# A nanobody against a bacterial GP-PDE domain protein

The target was a bacterial protein containing a glycerophosphodiester phosphodiesterase (GP-PDE) domain. The site comprised largely hydrophobic strands, bordered by loops and helices bearing charged side chains.

Target sequence: MLPSGRFPVMVVAHRGFSGSAPENTMIAFKKGMEAGSDMIELDVRLSKDGEVAVIHDESLERTTSGKGRVIDLTLDELKKLDAGSKFHSSFSGERIPALREVLQLTYGQILVNIELKKGDYGRWTIFDLADRALREVEKVGMVDRVLFSSFDPSVLERLVKVNARIPVAYLYNKPWNFPREVTEGRPFLTLNCRKTVLTRENISRAHQEGIRIGVYTLNTEEEMERFIDLKVDAIITDYPDRLIKILKKKY

Starting nanobody: ELQLVESGGGLVQAGGSLTVSCAASGDTSRINLMGWSRQAPGKERELVAEINGFGATNYADTVKGRFTISRDNAKNTLYLQMNSLKPEDTAMYYCAAEVLIYGIFILSHWGQGTQVTVSG

The two are predicted to dock like this:
Amino acid sequence: MLPSGRFPVMVVAHRGFSGSAPENTMIAFKKGMEAGSDMIELDVRLSKDGEVAVIHDESLERTTSGKGRVIDLTLDELKKLDAGSKFHSSFSGERIPALREVLQLTYGQILVNIELKKGDYGRWTIFDLADRALREVEKVGMVDRVLFSSFDPSVLERLVKVNARIPVAYLYNKPWNFPREVTEGRPFLTLNCRKTVLTRENISRAHQEGIRIGVYTLNTEEEMERFIDLKVDAIITDYPDRLIKILKKKY
Amino acid sequence: ELQLVESGGGLVQAGGSLTVSCAASGDTSRINLMGWSRQAPGKERELVAEINGFGATNYADTVKGRFTISRDNAKNTLYLQMNSLKPEDTAMYYCAAEVLIYGIFILSHWGQGTQVTVSG
């Protein structure tokens, strides 16, 4: 059974339960599901050979045993790297997942937000990333369980033109007062905004136009309570357990 | 509440053309996907065509090339232009709208339907 309708705010595990496990790894996603999240969020990039890898940074050093850029290694080479020890030695042996592995893990269990990262893809493009990510989603049969997000509105437009049923969320981090400043005539119905640019007023204006608002990244109870009171539709957090505790107490 | 009202159905000869329309009123701001489905006597309802807010479309194979879906967002009106009609296209045609809840589509409403009958 998918967790939906429990609360007026969706609980989104940012890169999995990344406060408790190494981000964008299979264990972080498993813990995100175990905590009772409604959705996991993950970041995708292309490997040298055009496979879809789950990792946030363009480079390998912050989260893995590797050096250099994701685009310079094949998927097989990426999967040899340790992606857990830099978080904590007890997670030694965690790997960079392929997107397909995460989709297979989550099938029938939880919703998935796939962030298509801007960046340098060498001979590939962000459109190649989107097309290949969508193909993996289709192969597993998860089109009705996936939300694609990006800071690049053109890649989102491409996805919805390929399949009219695919939900998209436009990521935005600049100040704004009115939704048209963000959407610029594009009919986006879901915006994921940085916490610093959201106000009661612009959230209310978005809702008046049928636009749903996710906020990222809230990790303290104080922030979570504030944005629940502001009526956001989703909270993207490294600590889904904290958020669920607050929501269960309120509702 | 979202309301959908179809119109434009009728009797037409095989090979002819017909346009059906659907006017949406009420809580229209959250509509993402609109479409037409049809149900012939004794058959299950089937998707005919759909269009999202970006203008992207999907068509059933049985109507591709003959039917055109379009949407006037300013008027909240959905159209289905049906050309080269066949007796097999005879059905009740229903308008549907799907609203988006954060990251999930939920089918919110169906119209009452408009009858299209193709003779000959």

All structures and outcomes described here were predicted by a model, and none was measured. Residues are numbered sequentially along each chain, without an antibody numbering scheme.

At the start, the binder's CDR3 lay across the strands, its CDR2 met the target around Val160 and Ala164, and its Glu50 and Glu98 formed salt bridges with target Arg165. Each design was made from, and compared with, the best one so far, called the baseline.

## The loop contacts around target Arg165 and Leu189

The first design changed binder Asn58 to Leu and Leu100 to Thr. Asn58, in CDR2, had grazed target Asn163 and Ala164, while Leu100, in CDR3, had rested on target Leu189. Per the model, binding moved downward relative to the baseline, and neither substitution was kept. No reliable pose emerged. A smaller, polar threonine may have covered Leu189 poorly, but its effect could not be separated from that of Leu58.

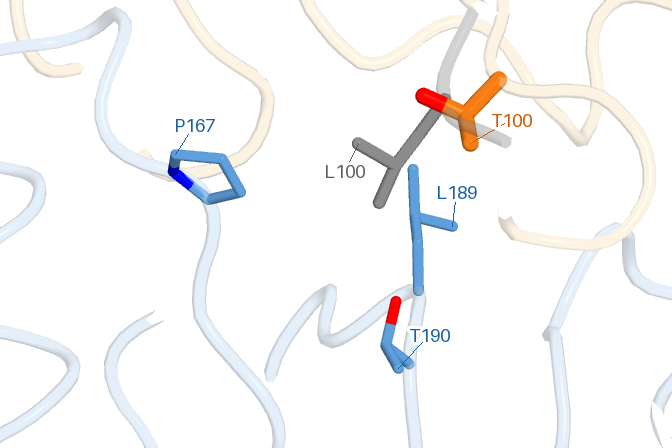
Binder Leu100 to Thr near target Pro167, Leu189 and Thr190, with the old side chain gray, the new one orange and target residues blue. The close-ups each come from a single predicted structure, whose polar contacts are dashed; some don't hold up in repeat predictions, and the text doesn't count them.

Next came Tyr102 to Phe and Phe105 to Tyr, both in CDR3. Tyr102 had hydrogen-bonded to target Asn192 amid Met10, Met39, Leu147, Thr190, Arg212, Gly214 and Ala234, and Phe105 had leaned on target Arg165. The substitutions were predicted to be about neutral with respect to affinity, so the baseline stood. Phe102 retained only target Met10, Tyr105 stayed on Arg165, and binder Ser29 left target Glu209. The contacts did not explain why these losses cost so little.

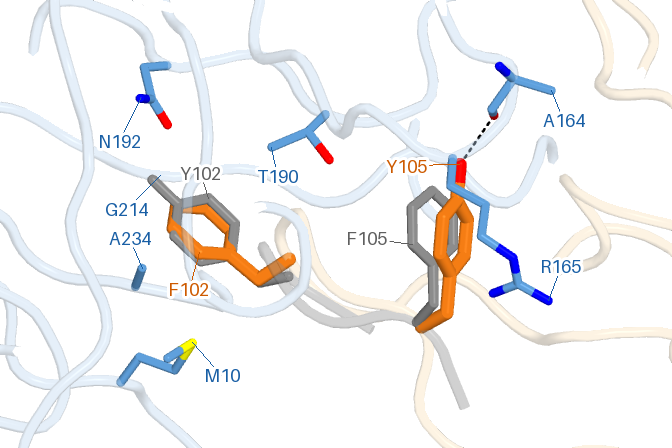
Binder Tyr102 to Phe and Phe105 to Tyr, with target Met10, Arg165, Thr190 and Asn192.

In CDR1, Ser29 to Asp was paired with Leu33 to Tyr. The serine had touched target Glu209, and the leucine target Ala164 and Arg165. In silico, affinity declined relative to the baseline, which was retained. The binder could not be placed with confidence. Repulsion between the aspartate and Glu209, or crowding by the larger tyrosine, could have been responsible.

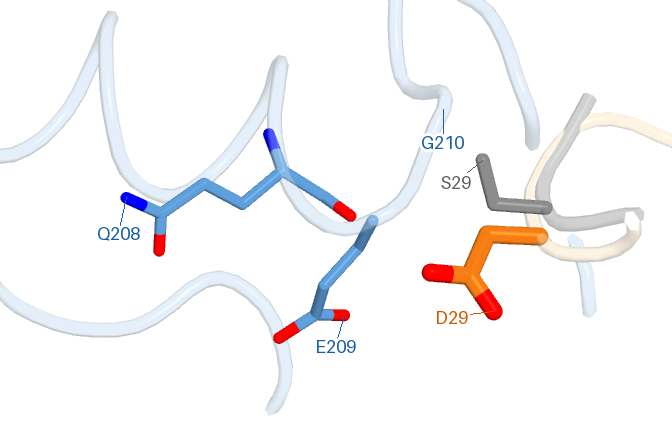
Binder Ser29 to Asp beside target Gln208, Glu209 and Gly210.

Another design combined Asn32 to Arg in CDR1 with Phe105 to Tyr in CDR3. The old residues had lain against target Leu189 and Arg165, respectively. Should the pair be adopted, the model indicated, the target would be held far more tightly, and this design became the baseline.

Arg32 hydrogen-bonded to the backbone of target Arg165 despite their like charges, while Tyr105 settled on target Leu2, Pro3, Met10 and Leu111. New hydrogen bonds joined binder Asn58 to target Asn163 and the backbone of binder Ile101 to target Arg212, although contacts of Ser29 with target Glu209 and Tyr102 with target Met39 lapsed. Since Tyr105 had stayed on Arg165 when paired with Phe102, Arg32 may have helped redirect it to the hydrophobic patch. Neither substitution was tested alone.

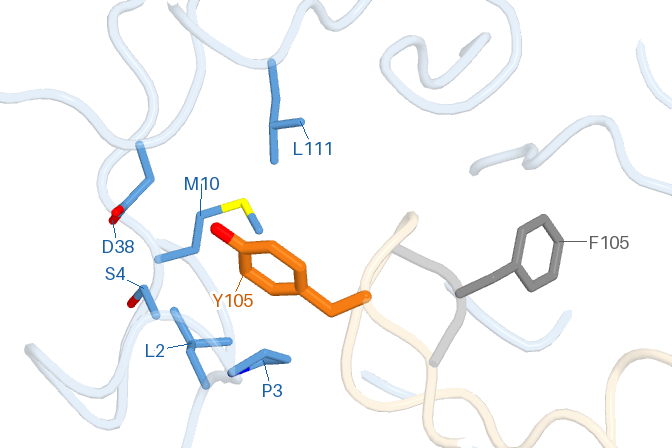
Binder Phe105 to Tyr with target Leu2, Pro3, Met10 and Leu111.

## The strands around target Asn192 and Arg212

Binder Arg30 to Val was then combined with Leu100 to Gln. Arg30, in CDR1, had sat on target Gly210 near the similarly charged Arg212, and Leu100 had covered target Leu189. Compared with the baseline, the pair produced far looser predicted binding and was dropped. The pose was uncertain. Any relief of charge repulsion was apparently outweighed, perhaps because position 100 had again become polar, or because valine lacked the arginine's reach.

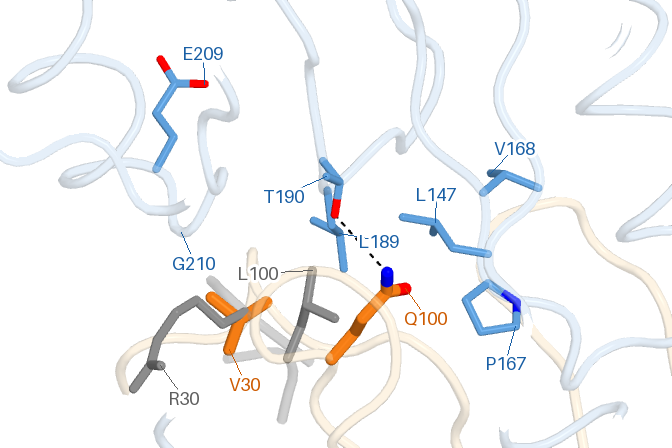
Binder Leu100 to Gln and Arg30 to Val, with target Leu147, Leu189, Glu209 and Gly210.

The following design carried Thr57 to Gln in CDR2 and Tyr102 to His in CDR3. Thr57 had only brushed target Ala164, whereas Tyr102 had bonded to target Asn192 among Met10, Thr190, Arg212, Gly214, Asp233 and Ala234. The expected effect on affinity was strongly detrimental, leaving the baseline in place. No dependable structure resulted. The smaller, more polar histidine ring seemed the likelier cause, though Gln57 could not be excluded.

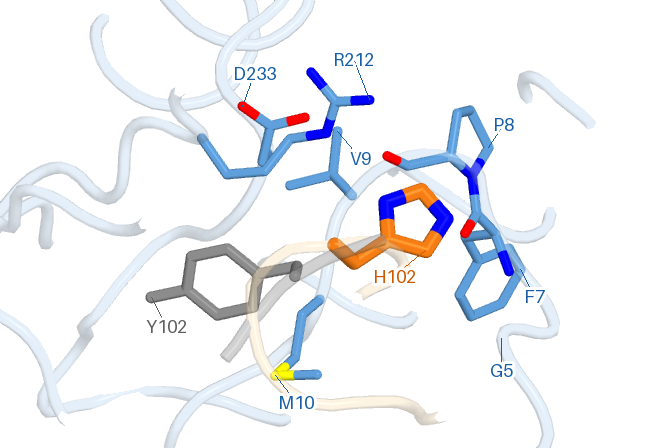
Binder Tyr102 to His with target Phe7, Pro8, Met10, Arg212 and Asp233.

Binder Tyr102 to Gly, made alone, removed the side chain that had occupied that same pocket and bonded to target Asn192. Per the model, binding moved sharply downward from the baseline, and tyrosine stayed. The model found no convincing pose. Because phenylalanine had been tolerated in an earlier pair, the large aromatic ring probably mattered more than its hydroxyl, although glycine may also have loosened the loop.

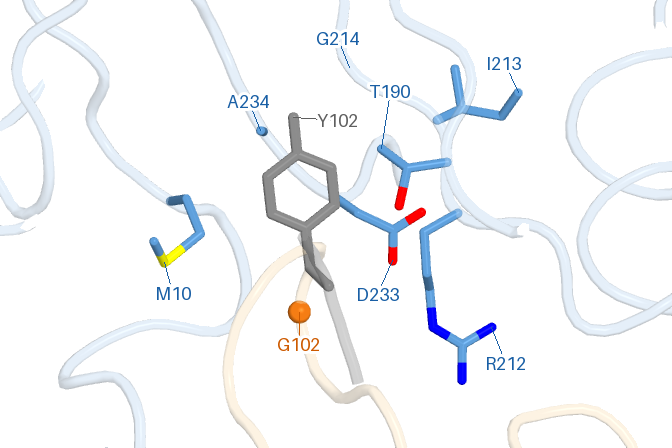
Binder Tyr102 to Gly with target Met10, Thr190, Gly214 and Ala234.

## The patch around target Leu111 and the flank of CDR3

Binder Arg32 to Gln was tried with Ile104 to Phe. Arg32 had bonded to the backbone of target Arg165, and Ile104, in CDR3, had nestled among target Leu111, Arg145, Val146, Leu147 and Pro167. The substitutions greatly reduced predicted affinity and were discarded. No new contacts could be assigned reliably. Glutamine may have been too short to reach the backbone, or phenylalanine too bulky for the isoleucine's niche.

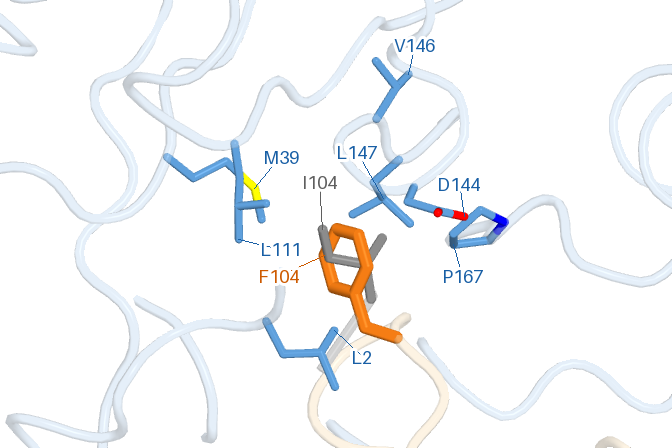
Binder Ile104 to Phe with target Leu111, Val146, Leu147 and Pro167.

Binder Arg32 to Gln then appeared with Tyr105 to Phe, altering both the residue bonded to target Arg165 and the ring lying on target Leu2, Pro3, Met10 and Leu111. In silico, affinity fell far below that of the baseline, which remained unchanged. The arrangement of the complex was unresolved. The result supported the value of Arg32 and Tyr105 together without showing how they shared it.

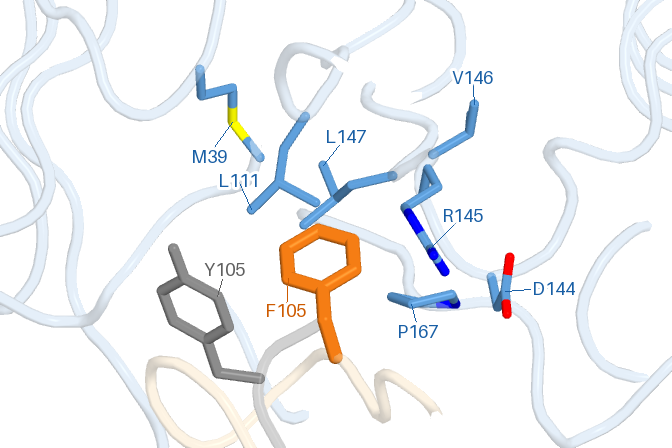
Binder Tyr105 to Phe with target Met39, Leu111, Val146 and Pro167.

Binder Leu107 to Ile changed a CDR3 residue that had made no lasting contact with the target. Should it be adopted, the prediction ran, the target would be held more tightly, and it entered the baseline. Ile107 made no lasting contact either, and the backbone bond from binder Ile101 to target Arg212 disappeared. The contacts therefore did not explain the gain, although a β-branched side chain might have steadied the base of the loop.

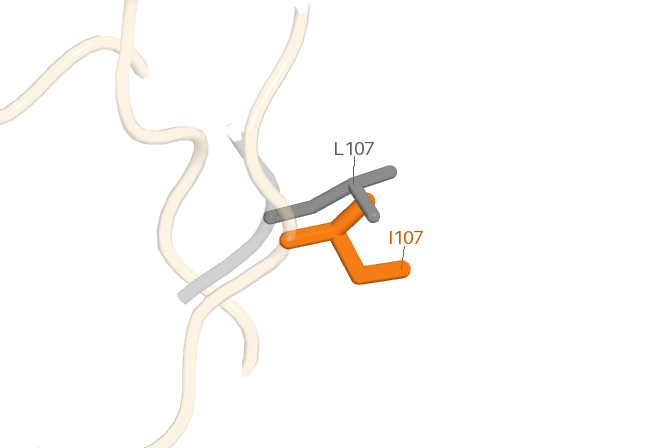
Binder Leu107 to Ile, with no target residue near enough to be drawn.

Binder Ile104 to Phe returned alongside Ile106 to Val. Ile104 had been in contact with target Leu111, Asp144, Arg145, Val146 and Pro167, while Ile106 had skimmed target Met1. Compared with the baseline, the pair produced much looser modelled binding and was not carried forward.

Phe104 lay instead against target Met39, Met10, Leu147 and Thr190, and Val106 had no steady partner. Binder Ile101 regained its bond to target Arg212, but the hydrogen bonds from binder Asn58 to target Asn163 and from the binder's Gly103 backbone to target Thr190 were lost. The ring may have fitted only by shifting the loop.

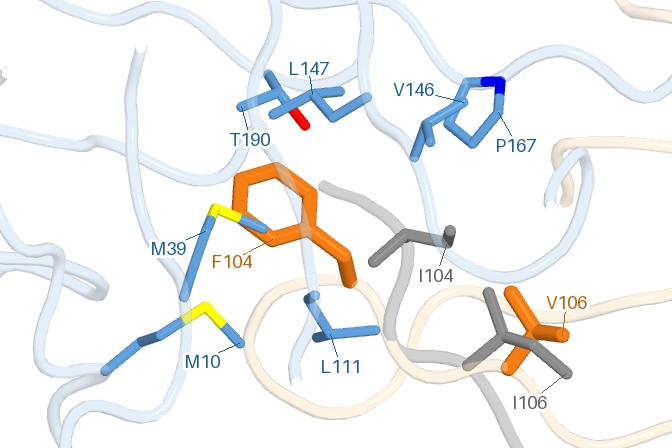
Binder Ile104 to Phe and Ile106 to Val, with target Met10, Met39, Leu147 and Thr190.

## The charged rim of the site

The next substitutions were binder Arg30 to Tyr and Glu98 to Asp. Arg30 had rested on target Gly210 and Arg212, and Glu98, in CDR3, had formed a salt bridge with target Arg165. The computed effect on affinity was severely detrimental, so the baseline held.

Yet Asp98 kept the salt bridge, and Tyr30 bonded to the backbone of target His207 while touching Gly210, Ile211 and Arg212. The backbone of binder Leu100 gained a bond to target Arg212, and Ile104 exchanged target Asp144 for Leu147. These contacts offered no clear reason for the loss, though the shorter aspartate may have strained the salt bridge.

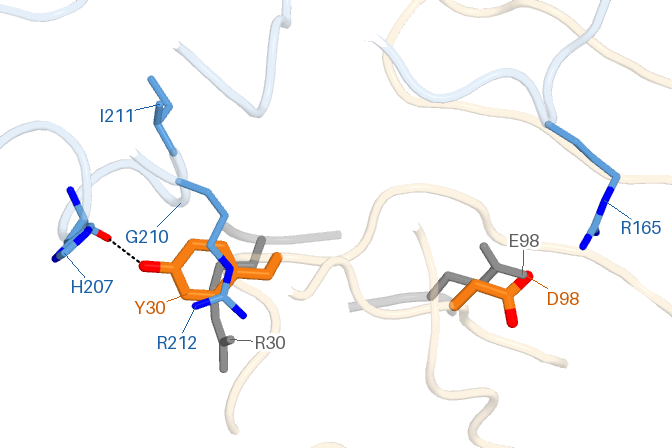
Binder Arg30 to Tyr and Glu98 to Asp, with target Arg165, His207, Gly210 and Arg212.

Ile31 to Met in CDR1 was coupled with Ile101 to Pro in CDR3. Both isoleucines had made only glancing contacts, the first with target Leu189 and the second with target Arg212 and Asp233. Per the model, binding moved steeply downward relative to the baseline, and both isoleucines were kept. No trustworthy pose was obtained. Proline restricts the backbone and removes its amide hydrogen, so it may have distorted the loop beside binder Tyr102, although Met31 could also have contributed.

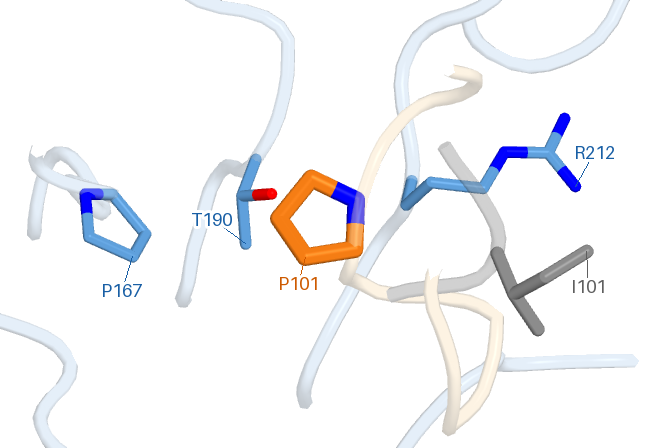
Binder Ile101 to Pro with target Pro167, Thr190 and Arg212.

Ala56 to Gly in CDR2 was combined with Ile106 to Val in CDR3. Ala56 had pressed against target Lys161 and Ala164, and Ile106 had just reached target Met1. The substitutions enhanced predicted affinity and joined the baseline. Gly56 lightly touched target Val160, Lys161 and Ala164, Val106 made no persistent contact, and binder Ile104 traded target Asp144 for Leu147.

Losing a methyl group may have let CDR2 settle more comfortably, but neither change was isolated. The presence of Val106 here did suggest that Phe104 had caused the loss when those two were paired.

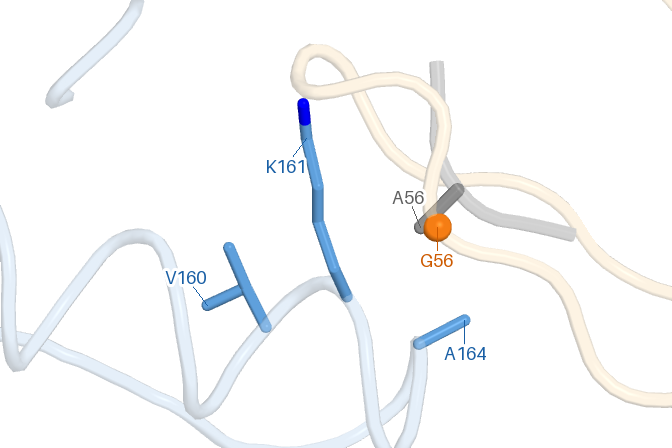
Binder Ala56 to Gly with target Val160, Lys161 and Ala164.

## The interface as a whole

This last design was the best overall, with a confidently modelled interface and far better predicted binding than the start. It carried Asn32 to Arg, Ala56 to Gly, Phe105 to Tyr, Ile106 to Val and Leu107 to Ile.

Final nanobody: ELQLVESGGGLVQAGGSLTVSCAASGDTSRIRLMGWSRQAPGKERELVAEINGFGGTNYADTVKGRFTISRDNAKNTLYLQMNSLKPEDTAMYYCAAEVLIYGIYVISHWGQGTQVTVSG

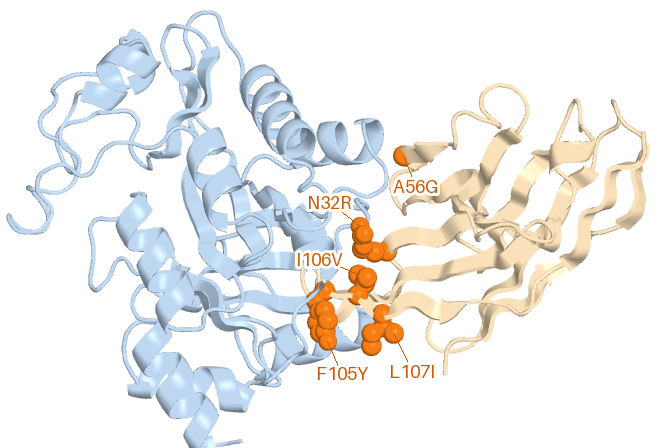
The whole final complex, with the target pale blue, the binder pale orange and side chains that differ from the start as orange spheres.

The predictions favored a CDR3 that covered the target's hydrophobic surface with closely fitted side chains. That meant a large aromatic ring at binder position 102, near target Met10 and Asn192, a branched aliphatic residue at 104, against target Leu111 and Val146, and leucine at 100, on target Leu189. They also favored binder Arg32 and Tyr105 together, one reaching the backbone of target Arg165 and the other lying on target Leu2 and Pro3.

At the rim, the preferred design held target Arg165 with binder Glu50, Glu98 and Leu33, and kept Arg30 on target Gly210. Binder Asn52, Asn58 and Gly103 supplied hydrogen bonds, and Phe54 lay against target Val160 and Phe188, although none of these was tested alone.

The predictions disfavored stripping the side chain from binder position 102. On the weaker evidence of paired substitutions, they also disfavored polar residues at 100, histidine at 102, glutamine at 32, proline at 101, added bulk at 33 or 104, an acid at 29, and replacement of Arg30 or Glu98. Conservative changes at the margins sometimes improved predicted binding, whereas additional contacts did not guarantee it.